# Nanobody mutations at a helical surface of an Aquimarina muelleri integrase

The target was a site-specific integrase from *Aquimarina muelleri*, possibly a single domain of it. The site was a largely helical surface near the N terminus of this sequence, combining hydrophobic and acidic residues. All structures and binding outcomes were predicted from models of the complex, and none was measured.

Target sequence: MNTYKTYLESRGFSNTTIQSNQNNLLQYINWSEDSQIEAEQSSYNEVLGYVHYLKKKGLQQGSIQASVNSLRHYFNWLIHRGVRKENPVINMNIKGIKRRILHNVLNKQELEKLYNDYKELP

Starting nanobody (VHH) sequence: DVQLVESGGGSVQAGGSLRLSCAASGKTYKFGYRGWFRQAPGKEREGVAAGYIRAGIIYYADSVKGRFTVSLDNAENTVYLQMNSLKPEDTALYYCAAGKRVTGWFNYPEDYEYWGQGTQVTVSS

A model of the two together, with the target as the first chain:
Amino acid sequence: MNTYKTYLESRGFSNTTIQSNQNNLLQYINWSEDSQIEAEQSSYNEVLGYVHYLKKKGLQQGSIQASVNSLRHYFNWLIHRGVRKENPVINMNIKGIKRRILHNVLNKQELEKLYNDYKELP
Amino acid sequence: DVQLVESGGGSVQAGGSLRLSCAASGKTYKFGYRGWFRQAPGKEREGVAAGYIRAGIIYYADSVKGRFTVSLDNAENTVYLQMNSLKPEDTALYYCAAGKRVTGWFNYPEDYEYWGQGTQVTVSS
Repeated sequence: MNTYKTYLESRGFSNTTIQSNQNNLLQYINWSEDSQIEAEQSSYNEVLGYVHYLKKKGLQQGSIQASVNSLRHYFNWLIHRGVRKENPVINMNIKGIKRRILHNVLNKQELEKLYNDYKELP
Repeated sequence: DVQLVESGGGSVQAGGSLRLSCAASGKTYKFGYRGWFRQAPGKEREGVAAGYIRAGIIYYADSVKGRFTVSLDNAENTVYLQMNSLKPEDTALYYCAAGKRVTGWFNYPEDYEYWGQGTQVTVSS
């Protein structure tokens, strides 16, 4: 069985940790769909865009780090399954990301691209 | 621009098995959220099994846990519902659904953008 859940179980994570990782992944998947990004093929910059989105929403640095850690597990699982060759966030560090950069990444135009209602737009 | 077509419905005796298929056509490559819903006469449409199947994140209604299994044929982008140990209360019109984004409630029909026409499943005593 090759699900994300069974992968995390094989890595020795507790049930509580597995559920947190699944919830964090689903939030990223929703954001990636809003952003017209293929989650399985995410780049470093696309995940950085997600980090900036979370900071703009007011999430604390610890919560954002937990989300990135969850994505690191997700991408390692994709490598394990042969879906991709590299983990785009293997070395991503949330500490020190500047507030000015976050403002520029999550501007009005980027938010408009993130709306999940794009099918109703020409 | 996207069409979902269910197949595999029919009549079966209680305890039997059926496998439903949901073929997607059109521009289908962006539908991460897929699922099966059902509606019996006089009842509201309910979620049977739905989630982000490609990542293996699937929720099942309590009434079908252990008996029903969702899977995905990656090559054909077809979603399956394997239904085992069928009971008369499983009798319903079964719909498949596809969406790009859900609000965290996989069994919430309003989050799904595309629906099939439905396939009838009838389970006799």

Residues are numbered sequentially along each chain, not by an antibody scheme. Initially, binder Tyr33, Tyr52, Ile57 and Phe106 lay against target Leu26, and both tyrosines also reached Ile29. Binder Tyr33 and the Val102 backbone hydrogen-bonded to target Asn30. Binder Lys100 contacted target Glu33, and Arg101 formed a salt bridge with target Asp34.

## 1. Arg54→Asn, Ile57→Ser and Tyr114→Trp

Together, Arg54→Asn, Ile57→Ser and Tyr114→Trp reduced predicted binding relative to the starting nanobody, which remained the parent sequence (the best design so far). In CDR2, Ile57 had rested on target Leu26, while Arg54 grazed target Glu40, Trp77 and Arg81. Tyr114 had no stable contact. The candidate could not be placed reliably, and lost hydrophobic packing at position 57 was only one possible cause.

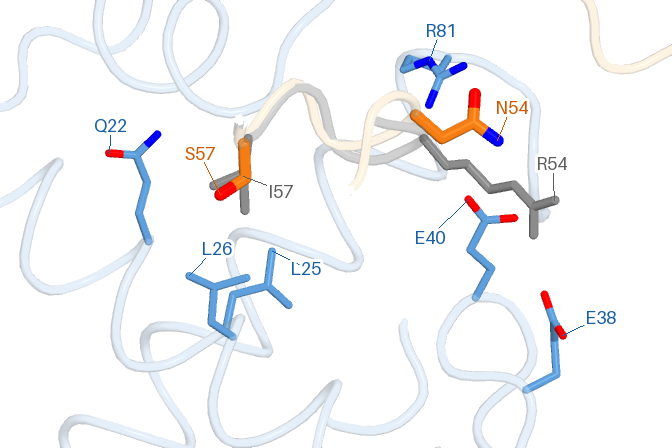
Arg54→Asn and Ile57→Ser, overlaid on the parent's pose near target Leu26, Glu40 and Arg81, with old side chains gray, new ones orange and target residues blue. Only one of the repeated predictions is pictured each time, with dashes for its possible hydrogen bonds; a bond that most other predictions lack is treated as absent in the text.

## 2. Tyr114→Phe

Predicted binding was essentially unchanged by Tyr114→Phe. Neither ring at this CDR3 position engaged the target consistently, suggesting that the hydroxyl contributed little. The mutation was not kept.

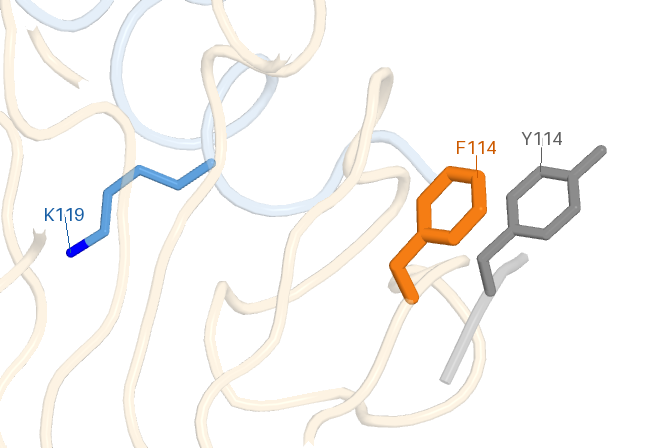
Tyr114→Phe, shown with target Lys119.

## 3. Gly32→Lys

With Gly32→Lys, the modelled interaction became stronger. The CDR1 glycine had made no lasting contact, whereas lysine lay against target Ile29 and formed a salt bridge with Glu38. Its hydrocarbon stem and charged tip probably suited this boundary between hydrophobic and acidic surface. Binder Arg54 also gained packing against target Arg81. This candidate became the parent sequence.

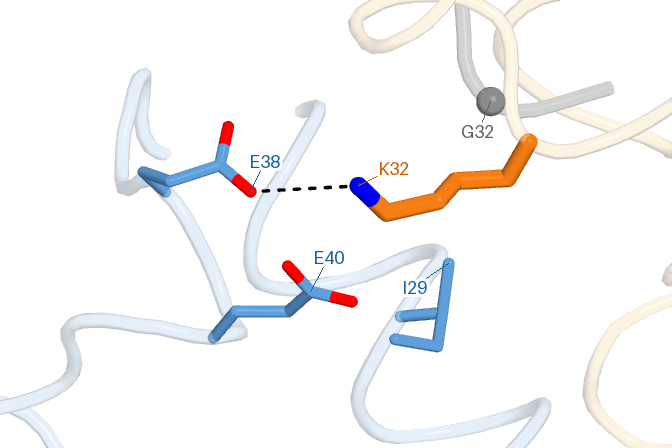
Gly32→Lys with target Ile29, Glu38 and Glu40.

## 4. Lys100→Arg, Thr103→Phe and Gly104→Gln

The CDR3 mutations Lys100→Arg, Thr103→Phe and Gly104→Gln were predicted to stabilize the complex and were carried forward. Arg100 preserved the packing against target Glu33 and added a salt bridge to it, while positions 103 and 104 had no stable contact before or after. Guanidinium groups pair well with carboxylates, a plausible explanation, although the arginine was not tested alone.

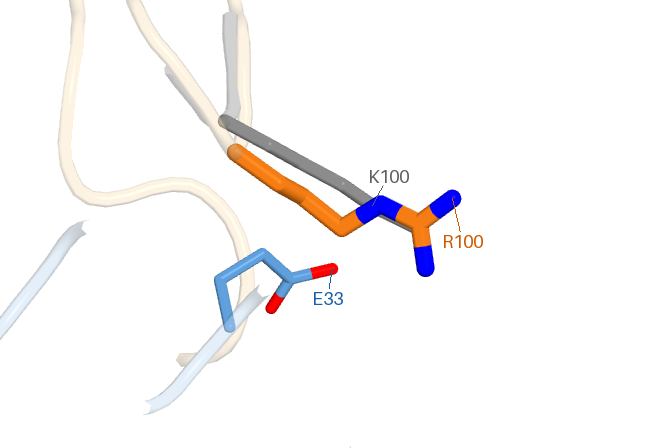
Lys100→Arg beside target Glu33.

## 5. Ala55→Leu

Ala55→Leu greatly reduced predicted binding and was not adopted. The backbone of this CDR2 alanine had hydrogen-bonded to target Gln22. The bulkier leucine may have been hard to accommodate in this parent sequence, but no reliable binding geometry emerged to show why.

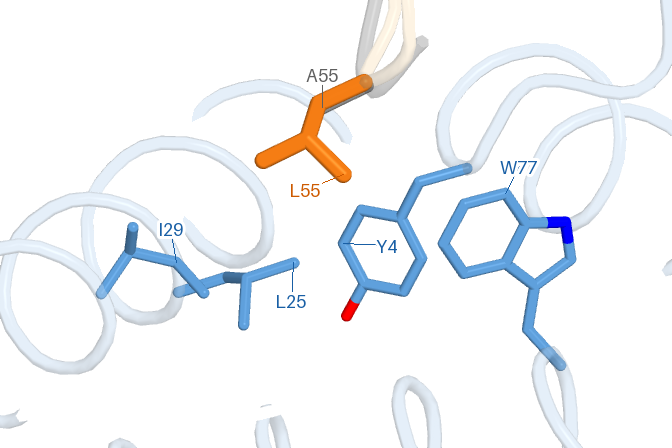
Ala55→Leu with target Tyr4, Leu25, Ile29 and Trp77.

## 6. Tyr52→Arg

The Tyr52→Arg candidate was predicted to bind far more weakly and was discarded. The CDR2 tyrosine had covered target Leu25 and Ile29, and with arginine the nanobody's placement became uncertain. Replacing an aromatic ring with a charge was probably costly against these nonpolar residues.

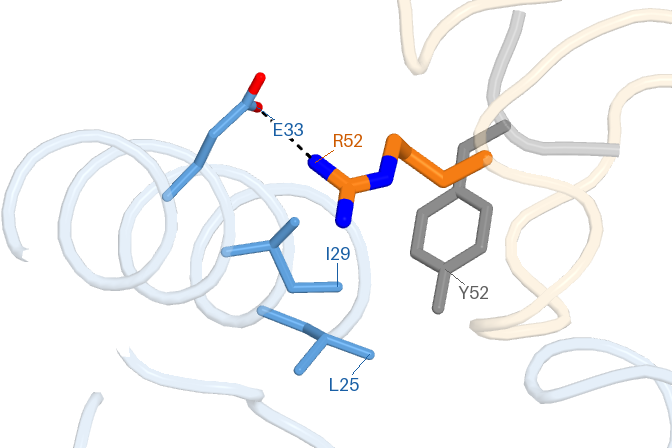
Tyr52→Arg with target Leu25, Ile29 and Glu33.

## 7. Phe31→Ile, Phe106→Val and Tyr108→Pro

Combining Phe31→Ile, Phe106→Val and Tyr108→Pro gave a candidate that outperformed the parent sequence in silico and replaced it. Positions 31 (CDR1) and 108 (CDR3) had no persistent contact in either model. The smaller Val106 gave up target Leu26, which binder Val102 and Gln104 now contacted, with Val102 also reaching Ile29. Binder Tyr33 lost its packing and its hydrogen bond. CDR3 seemed to have settled differently on the hydrophobic patch, though no single mutation could be credited.

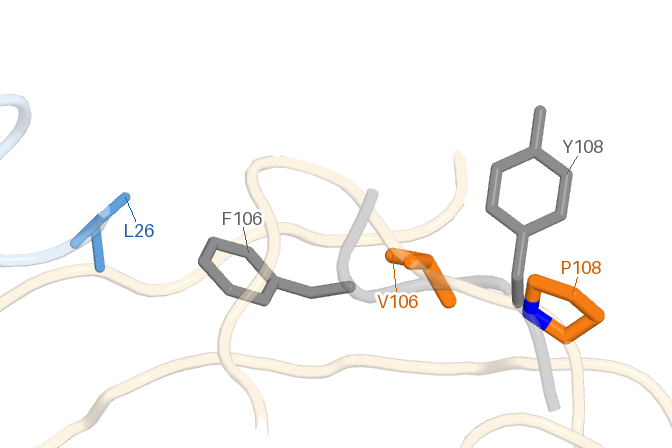
Phe106→Val and Tyr108→Pro with target Leu26.

## 8. Tyr29→Trp, Ile53→Val and Val102→Ile

The binder mutations Tyr29→Trp, Ile53→Val and Val102→Ile were predicted to destabilize the complex severely, and none was kept. In CDR1, Trp29 lost the tyrosine's marginal contact with target Glu38. In CDR2, Ile53 had packed against target Met1, whereas the shorter valine only brushed Thr3. Ile102 preserved the valine's contacts, but binder Lys32 no longer lay against target Ile29. The lost packing may have mattered, although the individual effects were not separated.

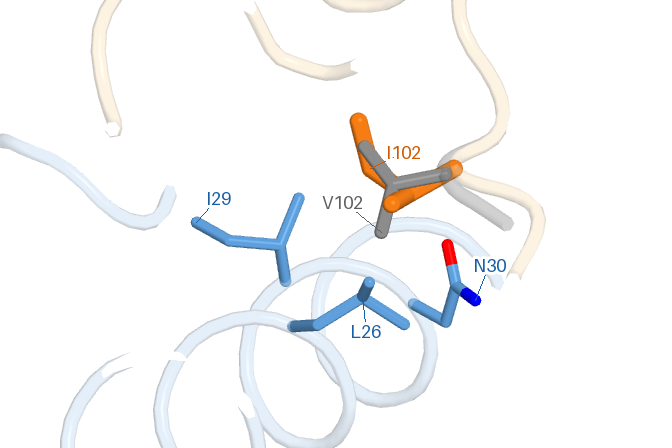
Val102→Ile with target Leu26, Ile29 and Asn30.

## 9. Ala55→Leu

In the updated parent sequence, Ala55→Leu made the modelled interaction much weaker and was rejected. Leucine reached target Tyr4, Leu25 and Trp77 and kept alanine's backbone hydrogen bond with Lys5, but not the one to Gln22. Binder Lys32 lost its salt bridge, while Tyr52 and Gln104 lost packing against target Leu25 and Leu26, respectively. These losses apparently outweighed the new hydrophobic contacts.

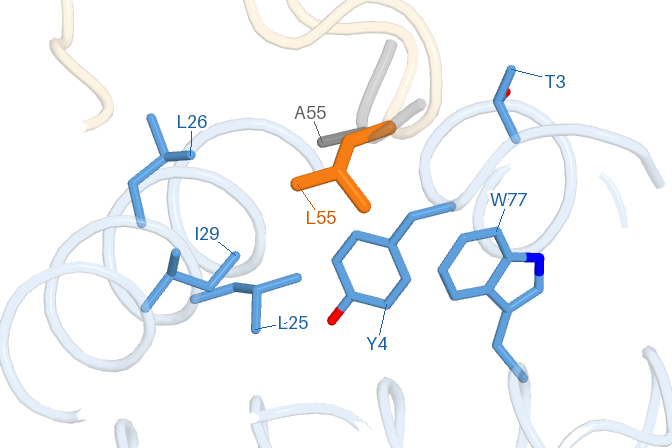
Ala55→Leu among target Thr3, Tyr4, Leu25 and Trp77.

## 10. Tyr33→Trp

Tyr33→Trp improved predicted binding and entered the parent sequence. Neither residue at this CDR1 position touched the target consistently, so the contacts did not explain the gain. The larger ring may have helped support the binding loops.

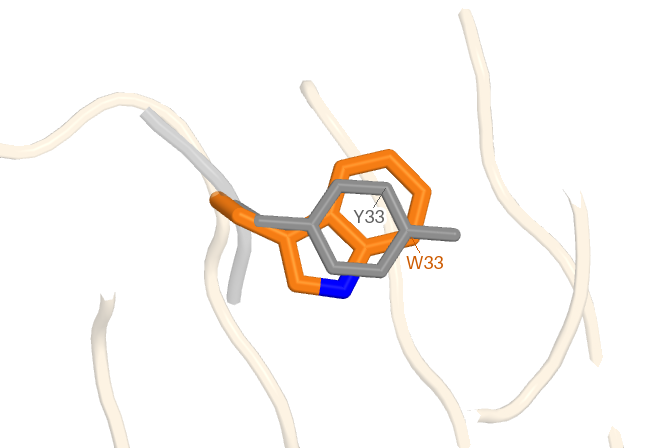
Tyr33→Trp, with no target residue near enough to be drawn.

## 11. Ala55→Leu

Introduced alongside Trp33, Ala55→Leu yielded a candidate predicted to bind more tightly, which became the parent sequence. Leucine again contacted target Tyr4, Leu25 and Trp77, this time preserving the backbone hydrogen bonds to both Lys5 and Gln22. Binder framework residue Leu72 gained contact with target Met1, and Gln104 shifted from target Leu26 to Asn23. Binder Lys32 lost its salt bridge, and Arg54 its packing against target Arg81.

Only Trp33 distinguished this candidate from candidate 9. It may have allowed leucine to fit without disrupting the hydrogen bond to target Gln22.

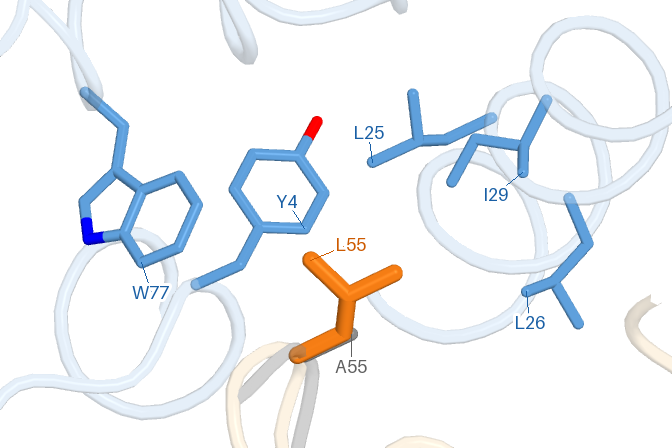
Ala55→Leu with target Tyr4, Leu25, Leu26 and Trp77.

## 12. Arg101→Asn

Predicted binding fell sharply with Arg101→Asn, so arginine was retained. It had lain against target Asn30 and paired with Asp34, whereas the short, neutral asparagine held neither contact. Its CDR3 neighbours also suffered: Arg100 lost its hold on target Glu33, which binder Lys32 now touched, and Val102 lost its hydrogen bond to Asn30. Arg101 therefore appeared to anchor this stretch of the loop.

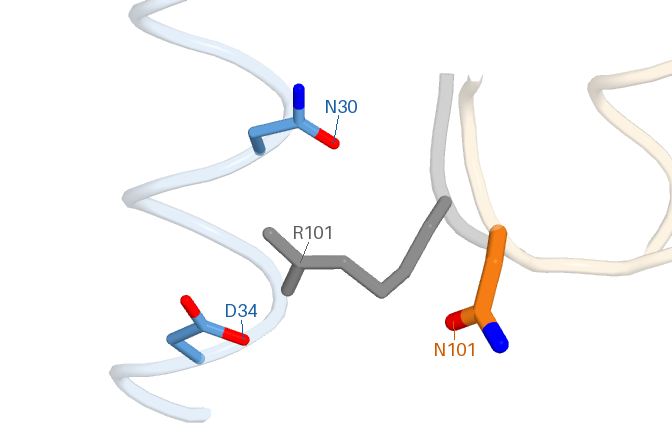
Arg101→Asn with target Asn30 and Asp34.

## 13. Tyr52→Trp, Arg100→Lys and Arg101→Lys

The candidate carrying Tyr52→Trp, Arg100→Lys and Arg101→Lys underperformed by a wide margin in silico and was dropped. Trp52 extended the packing from target Ile29 to Leu25 and Leu26, and Lys101 still paired with target Asp34. However, Lys100 made no salt bridge to target Glu33, and binder Leu72 and Gln104 lost their contacts. As in candidate 4, a preference for arginine at position 100 was suggested but not isolated.

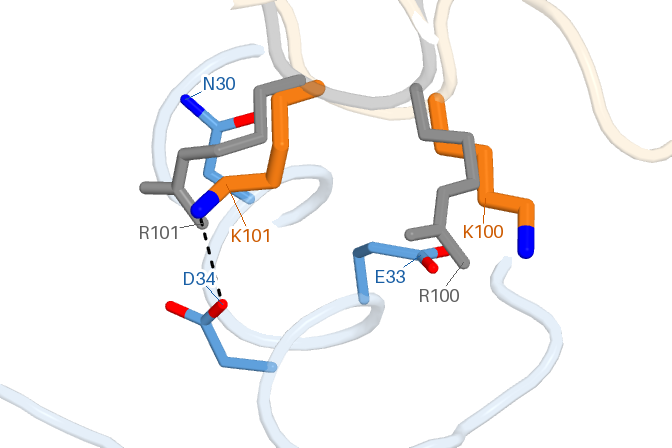
Arg100→Lys and Arg101→Lys with target Asn30, Glu33 and Asp34.

## 14. Lys32→Asn

Lys32→Asn greatly weakened the modelled interaction and was not kept. Lysine had still packed against target Ile29, and the asparagine candidate had no dependable binding geometry. A shorter, polar side chain probably could not replace lysine's hydrocarbon stem, though this was at most a partial explanation, since glycine had been tolerated earlier.

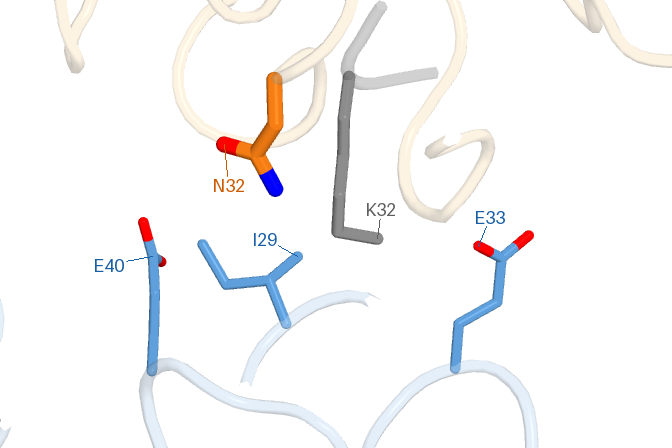
Lys32→Asn with target Ile29, Glu33 and Glu40.

## 15. Tyr52→Phe, Tyr59→Glu and Phe103→Tyr

Tyr52→Phe, Tyr59→Glu and Phe103→Tyr were jointly predicted to destabilize the complex substantially, leaving the parent sequence in place. Phe52 still contacted target Ile29. Positions 59 (CDR2) and 103 (CDR3) lost glancing contacts with target Asn23 and Leu26, respectively, and binder Leu72 and Gln104 again disengaged. These modest changes did not clearly account for so large a decline.

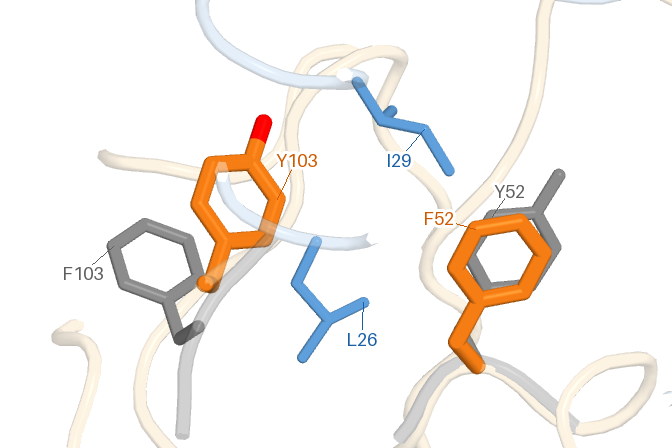
Tyr52→Phe and Phe103→Tyr with target Leu26 and Ile29.

## Final design and preferences of the site

Candidate 11 was the best overall and was predicted to bind far more tightly than the starting nanobody. It carried Phe31→Ile, Gly32→Lys, Tyr33→Trp, Ala55→Leu, Lys100→Arg, Thr103→Phe, Gly104→Gln, Phe106→Val and Tyr108→Pro.

Final sequence: DVQLVESGGGSVQAGGSLRLSCAASGKTYKIKWRGWFRQAPGKEREGVAAGYIRLGIIYYADSVKGRFTVSLDNAENTVYLQMNSLKPEDTALYYCAAGRRVFQWVNPPEDYEYWGQGTQVTVSS

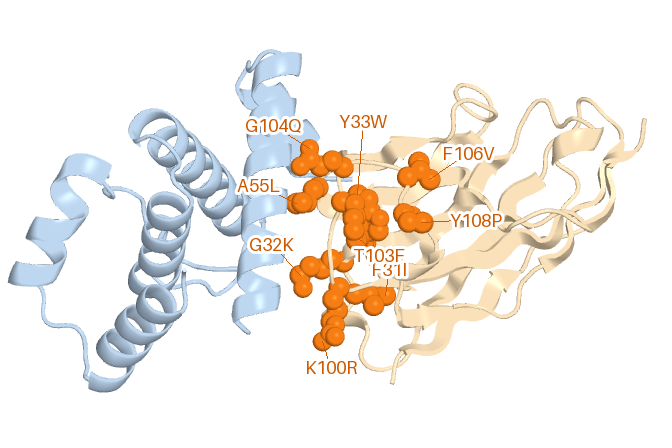
The final complex, with the target pale blue, the binder pale orange and side chains that differ from the start as orange spheres.

The predictions favored nonpolar coverage of target Leu26 and Ile29, supplied by the binder's aromatic Tyr52, aliphatic Ile57 and Val102, and long Lys32 side chain. Beside this patch, they favored arginines at binder positions 100 and 101, paired with target Glu33 and Asp34. Leucine at position 55 suited target Tyr4, Leu25 and Trp77, but helped only once binder Trp33 was present. The preferred model also held backbone hydrogen bonds from binder Arg54 to target Tyr4, Leu55 to Lys5 and Gln22, and Val102 to Asn30.

The predictions disfavored arginine at binder position 52, short polar asparagine at 32 or 101, and added bulk that gained packing at the expense of the backbone hydrogen bonds.